The starting design is an antibody Fv modelled against a largely helical face of its target, a bacterial MerR family transcriptional regulator.

Target: MTITEVSEQFALSADTLRYYERIGLIPPVTRNKSGVRDYGEEDIKWVEFIKCMRSAGMPIETLIEYVNMFRQGEVTKQARKELLIGERKALIKRIQEMQETLARLDKKIAAYDEKVCIK

Starting design: VH: QVQLQQSGPRLVRPSQTLSLTCAISGDSINSDSNEWSWIRQSPSRGLEWLGRTYLFLIPSNKYAVSVESRITVNPDTSRNQFTLQLNSVTPEDTALYYCARDLFVGKRTTYFDYWGQGTLVTVSS VL: QSALTQPASVSGSPGQSITISCTGTSSDIGRYDYVHWYQQHPDKAPKVLLYEVSKRPSGVSSRFSGSKSGNTASLTISGLQAEDQADYHCQSVGRFFVPVFGGGTKLTVL

All structures and binding effects here are computed, not measured. Binder residues are prefixed H: (heavy) or L: (light), target residues have no prefix, and numbering runs sequentially along each chain.

H:Phe56, H:Leu57 and H:Ile58 cover a hydrophobic patch around Trp46, Phe49 and Phe70. H:Arg52 pairs with Glu41, and H:Glu35 with Lys45, while the light chain gathers around Met1. Each variant is compared with the template, the best design so far.

Is the H:Lys107 to Arg variant predicted to be a poorer binder than the template?

Prediction: No, an equivalent one, so lysine stays. Arginine trades a salt bridge with Asp43 for one with Glu42, and a hydrogen bond to the Pro28 backbone for backbone bonds with Glu41 and Glu42. H:Thr109 loses its bond to Glu41. Either positive side chain seems to suit this acidic stretch.

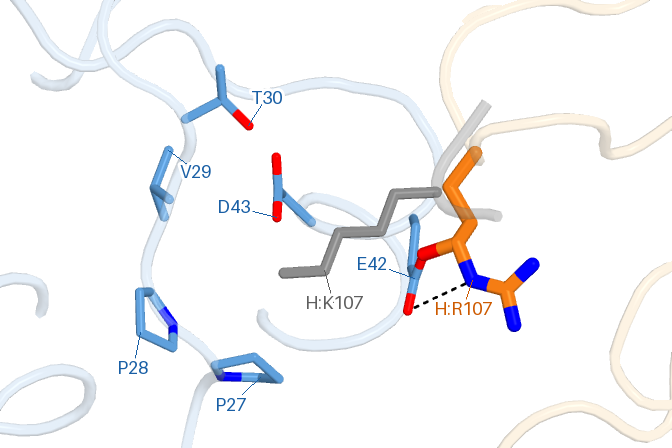
H:Lys107 to Arg near Pro28, Glu42 and Asp43, with the old side chain gray, the new one orange and target residues blue. The close-ups each come from a single predicted structure, whose polar contacts are dashed; the discussion ignores those that don't recur across predictions.

Which label fits L:Phe97 to Asn: beneficial, detrimental or neutral?

Prediction: Detrimental. Phenylalanine lies against Met1, Gly40, Glu41 and Ile44. The variant cannot be placed reliably, but a small polar amide is probably a poor substitute for that nonpolar surface.

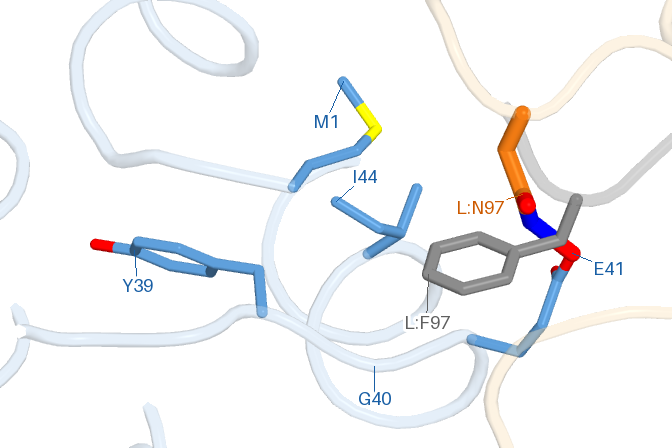
L:Phe97 to Asn beside Met1, Gly40, Glu41 and Ile44.

If the H:Leu57 to Tyr variant were built, would it be expected to outbind the template?

Prediction: Probably not; it would fall short. Leucine touches Trp46, Phe49 and Phe70, whereas tyrosine keeps only Phe49. The longer, rigid side chain apparently fits this aromatic cluster less well.

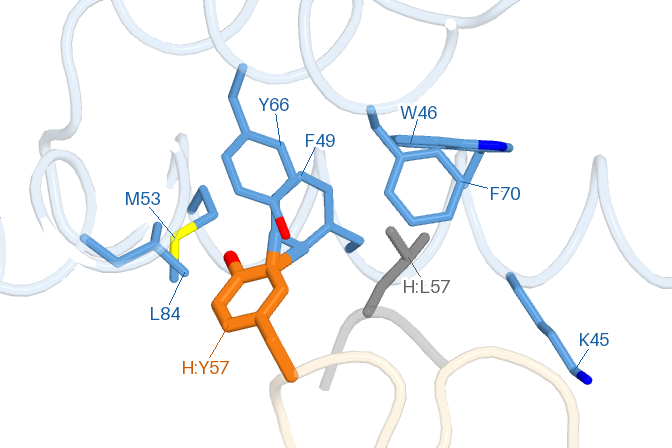
H:Leu57 to Tyr among Trp46, Phe49 and Phe70.

With H:Ile58 to Trp and L:Phe96 to Asn, does the modelled binder become less sticky?

Prediction: No, about equally sticky, and neither change is kept. Tryptophan adds Glu48 and Met53 to isoleucine's contacts with Phe49 and Cys52, while asparagine only grazes Met1 and Gln9, where phenylalanine rests. A gain may offset a loss, or both may matter little.

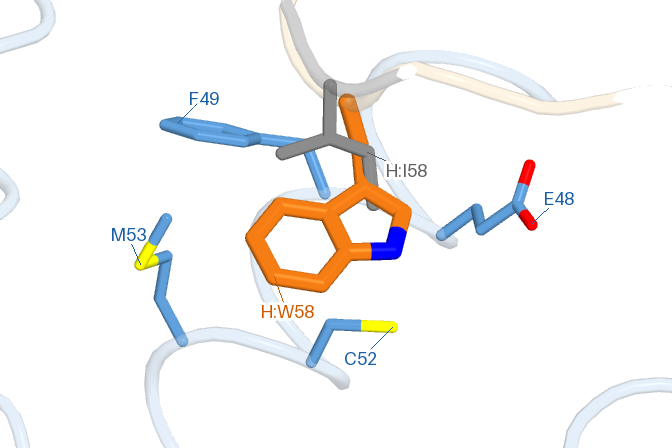
H:Ile58 to Trp with Glu48, Phe49, Cys52 and Met53.

Do H:Phe56 to Glu and L:Arg31 to Asn reduce the computed affinity?

Prediction: Yes, greatly. The changes remove a ring lying against Glu42, Lys45, Trp46 and Phe70, and arginine's salt bridge with Glu5. The new arrangement is uncertain. A carboxylate on a partly hydrophobic surface near Glu42 is plausibly costly, though the two effects cannot be separated.

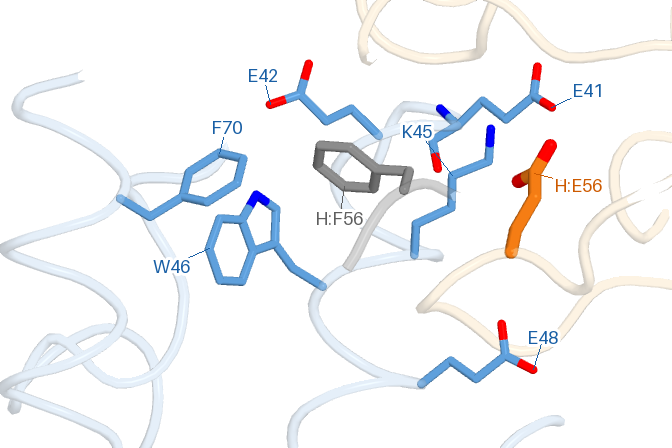
H:Phe56 to Glu, laid onto the template's pose near Glu42, Lys45, Trp46 and Phe70.

Is a variant with H:Leu57 to Arg and H:Lys107 to Asn expected to bind more poorly than the template?

Prediction: Yes, more poorly. It gives up both the leucine in the aromatic cluster and the positive charge paired with Asp43. Either could hurt, and there is no dependable structure to distinguish them.

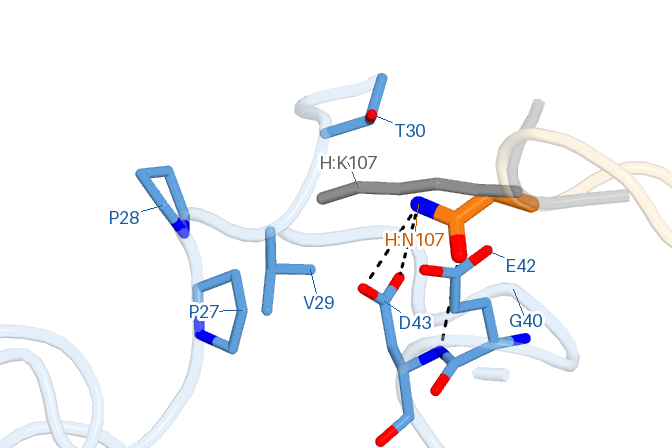
H:Lys107 to Asn near Pro28, Glu42 and Asp43.

Taken together, are H:Glu35 to Tyr and L:Arg31 to Tyr beneficial, detrimental or neutral?

Prediction: Detrimental. The original residues form salt bridges with Lys45 and Glu5, respectively. Where the tyrosines settle is unclear, but neither can supply the missing charge, which may explain the decline.

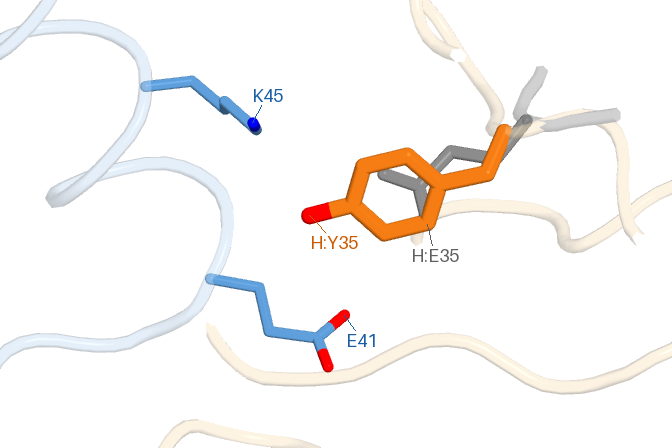
H:Glu35 to Tyr beside Glu41 and Lys45.

Would H:Phe56 to Thr, on its own, beat the template in predicted binding?

Prediction: Probably not; it would fall far short. Although the variant's geometry is unresolved, threonine looks too small to span Glu42, Lys45, Trp46 and Phe70 as phenylalanine does. Losing the ring appears costly even when no charge is introduced.

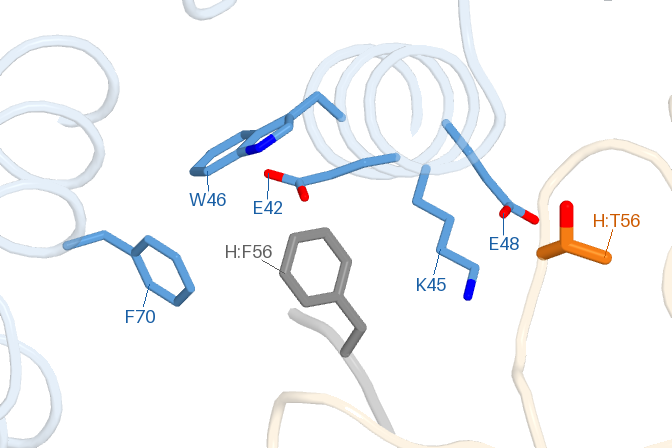
H:Phe56 to Thr, overlaid on the template's pose with Glu42, Lys45, Trp46 and Phe70.

Does L:Tyr32 to Gly make the modelled binder less sticky?

Prediction: Yes, less sticky. Tyrosine hydrogen-bonds to the Met1 backbone. Glycine removes the side chain and may loosen the loop, though no trustworthy pose is available to support this.

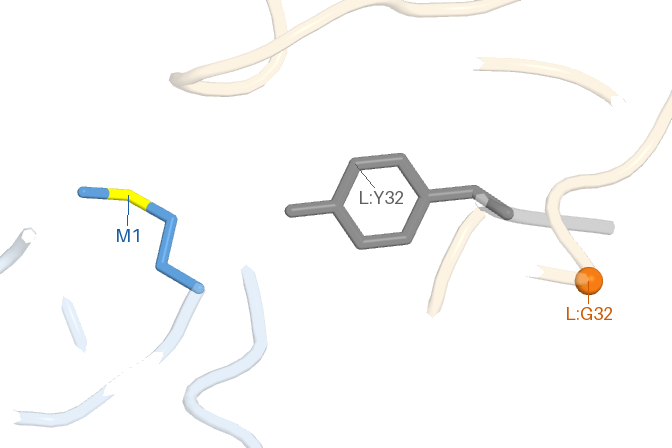
L:Tyr32 to Gly next to Met1.

Does H:Asp32 to Pro lower the expected affinity?

Prediction: No, it leaves it about as is, and aspartate stays. Proline rests against Phe70, which aspartate only brushes, but the added contact brings no clear advantage.

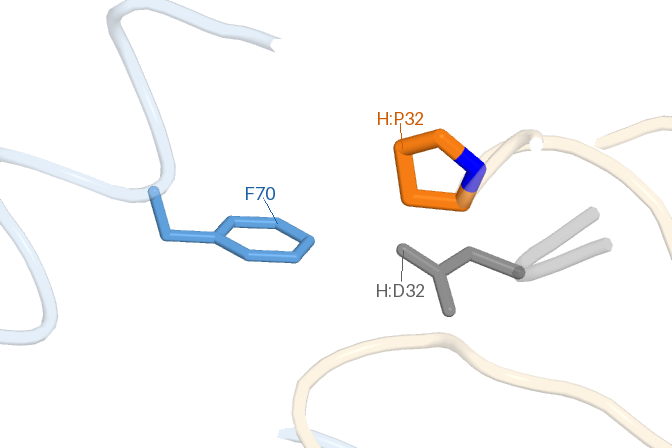
H:Asp32 to Pro next to Phe70.

Is the variant combining H:Glu35 to Asp with L:Phe96 to Ile computed to be a poorer binder?

Prediction: No, a better one, and it becomes the template. Aspartate keeps the Lys45 salt bridge and remains near the like-charged Glu41. Isoleucine touches Met1 and Gln9 as phenylalanine does, and H:Thr109 loses its hydrogen bond to Glu41. These contacts do not explain the gain, and neither change can be credited alone.

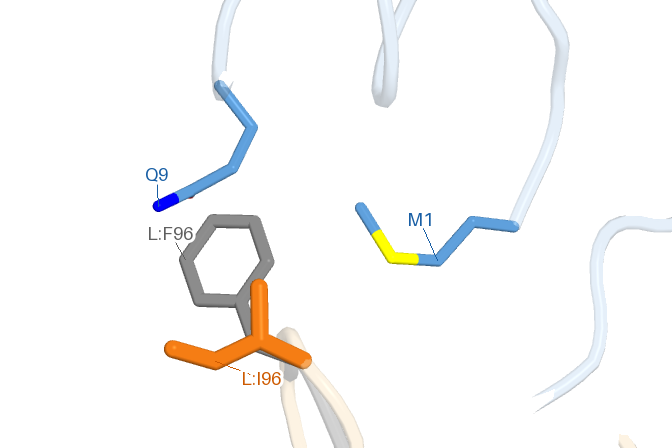
L:Phe96 to Ile beside Met1 and Gln9.

Choose one label for L:Phe97 to Leu: is it beneficial, detrimental or neutral?

Prediction: Beneficial, and the change is carried forward. Leucine keeps Met1, Gly40 and Glu41 but lets go of Ile44. Elsewhere, L:Arg95 gains a salt bridge with Glu8, H:Arg108 a backbone hydrogen bond with Glu41, and H:Ile58 a contact with Glu48, while H:Lys62 loses its bridge to Glu48. Given the asparagine result, this position seems to need a nonpolar side chain, and a smaller one may let neighboring loops settle better.

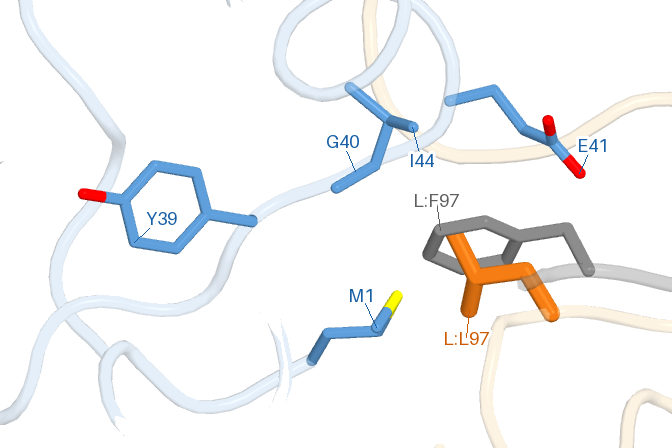
L:Phe97 to Leu with Met1, Gly40, Glu41 and Ile44.

If built, would the L:Tyr34 to His variant be expected to bind better than this template?

Prediction: Probably not; it would do worse. Tyrosine makes only glancing contact with Asp38, and histidine has no consistent target partner. The bridge from L:Arg95 to Glu8 also disappears, so tyrosine may act indirectly by supporting the neighboring loop.

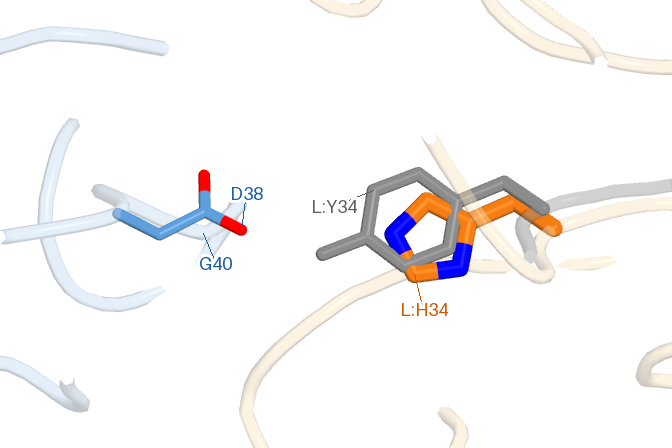
L:Tyr34 to His near Asp38 and Gly40.

With H:Phe104 to Leu and H:Arg108 to Lys, is the binder predicted to become less sticky?

Prediction: No, stickier, and both changes enter the template. Leucine retains the Glu41 contact but loses Lys45. Lysine preserves the backbone bond with Glu41, adding hydrogen bonds to Thr30 and the Asp38 backbone and a salt bridge with Asp43. This polar network is a plausible contributor, although neither change is tested separately.

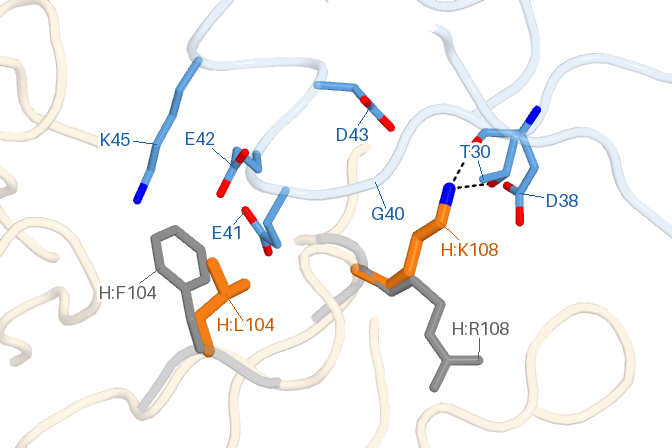
H:Arg108 to Lys and H:Phe104 to Leu with Thr30, Asp38, Glu41, Asp43 and Lys45.

Does H:Phe56 to Tyr reduce the computed affinity?

Prediction: No, it stays about the same, so phenylalanine remains. Both rings lie against Glu42, Lys45 and Phe70. Tyrosine adds a hydrogen bond to Glu42, while H:Lys107 loses the salt bridge it makes there in the current template. Set beside glutamate and threonine, this suggests that the ring is what counts.

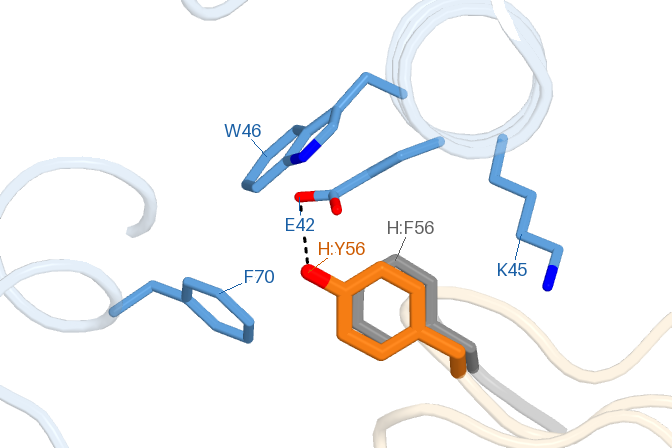
H:Phe56 to Tyr among Glu42, Lys45, Trp46 and Phe70.

Is a variant with H:Thr110 to Pro and L:Arg95 to Leu modelled as a poorer binder than the template?

Prediction: Yes, a poorer one. Arginine forms salt bridges with Glu5 and Glu8, threonine skims Glu41, and neither replacement holds a lasting contact. H:Lys108 loses its links to Thr30 and Asp43. New bridges from H:Lys108 to Asp38 and H:Lys62 to Glu41 apparently do not compensate. The lost charge, a loop constrained by proline, or both could be responsible.

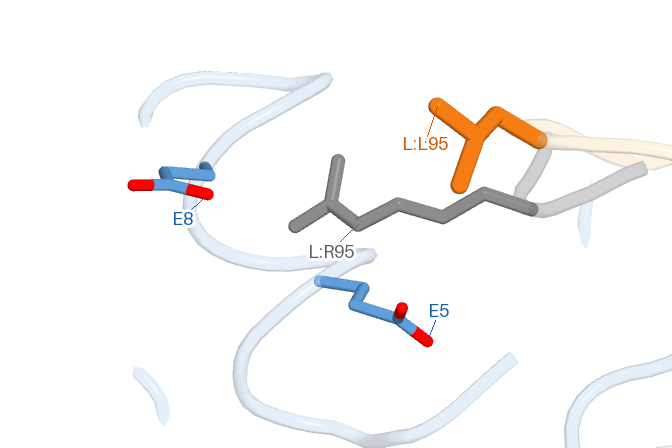
L:Arg95 to Leu beside Glu5 and Glu8.

The best design overall carries H:Glu35 to Asp, H:Phe104 to Leu, H:Arg108 to Lys, L:Phe96 to Ile and L:Phe97 to Leu. It is predicted to bind far better than the start, and its interface is modelled with moderate confidence.

Final design: VH: QVQLQQSGPRLVRPSQTLSLTCAISGDSINSDSNDWSWIRQSPSRGLEWLGRTYLFLIPSNKYAVSVESRITVNPDTSRNQFTLQLNSVTPEDTALYYCARDLLVGKKTTYFDYWGQGTLVTVSS VL: QSALTQPASVSGSPGQSITISCTGTSSDIGRYDYVHWYQQHPDKAPKVLLYEVSKRPSGVSSRFSGSKSGNTASLTISGLQAEDQADYHCQSVGRILVPVFGGGTKLTVL

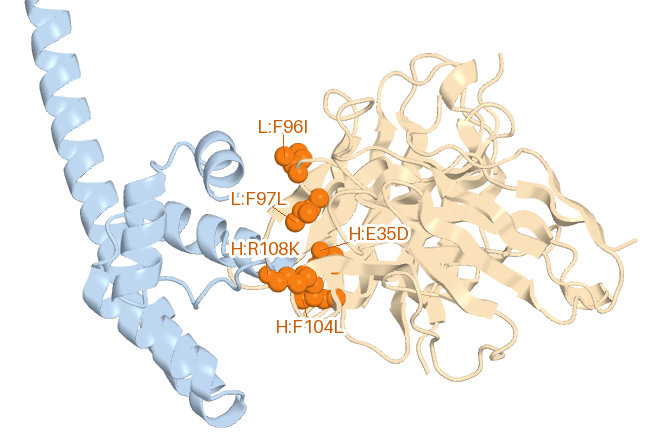
The final complex, with the target pale blue, the binder pale orange and side chains that differ from the start as orange spheres.

For this target, the predictions favor well-fitted hydrophobic contacts flanked by complementary charges. That means an aromatic ring at H:56, leucine at H:57 against Trp46, Phe49 and Phe70, and leucine at L:97 between Met1 and Glu41. In the best design, H:Arg52, H:Lys107 and H:Lys108 meet the acidic run from Glu41 to Asp43, L:Arg31 and L:Arg95 face the Glu5 and Glu8 patch, and H:Asp35 pairs with Lys45. Support for H:Asp35 with L:Ile96, and for H:Leu104 with H:Lys108, comes only as pairs.

The predictions also favor keeping L:Tyr32 and L:Tyr34. They argue against small polar residues at H:56 or L:97, tyrosine at H:57 and, less certainly because those changes come in combination, neutral replacements for the salt-bridging residues.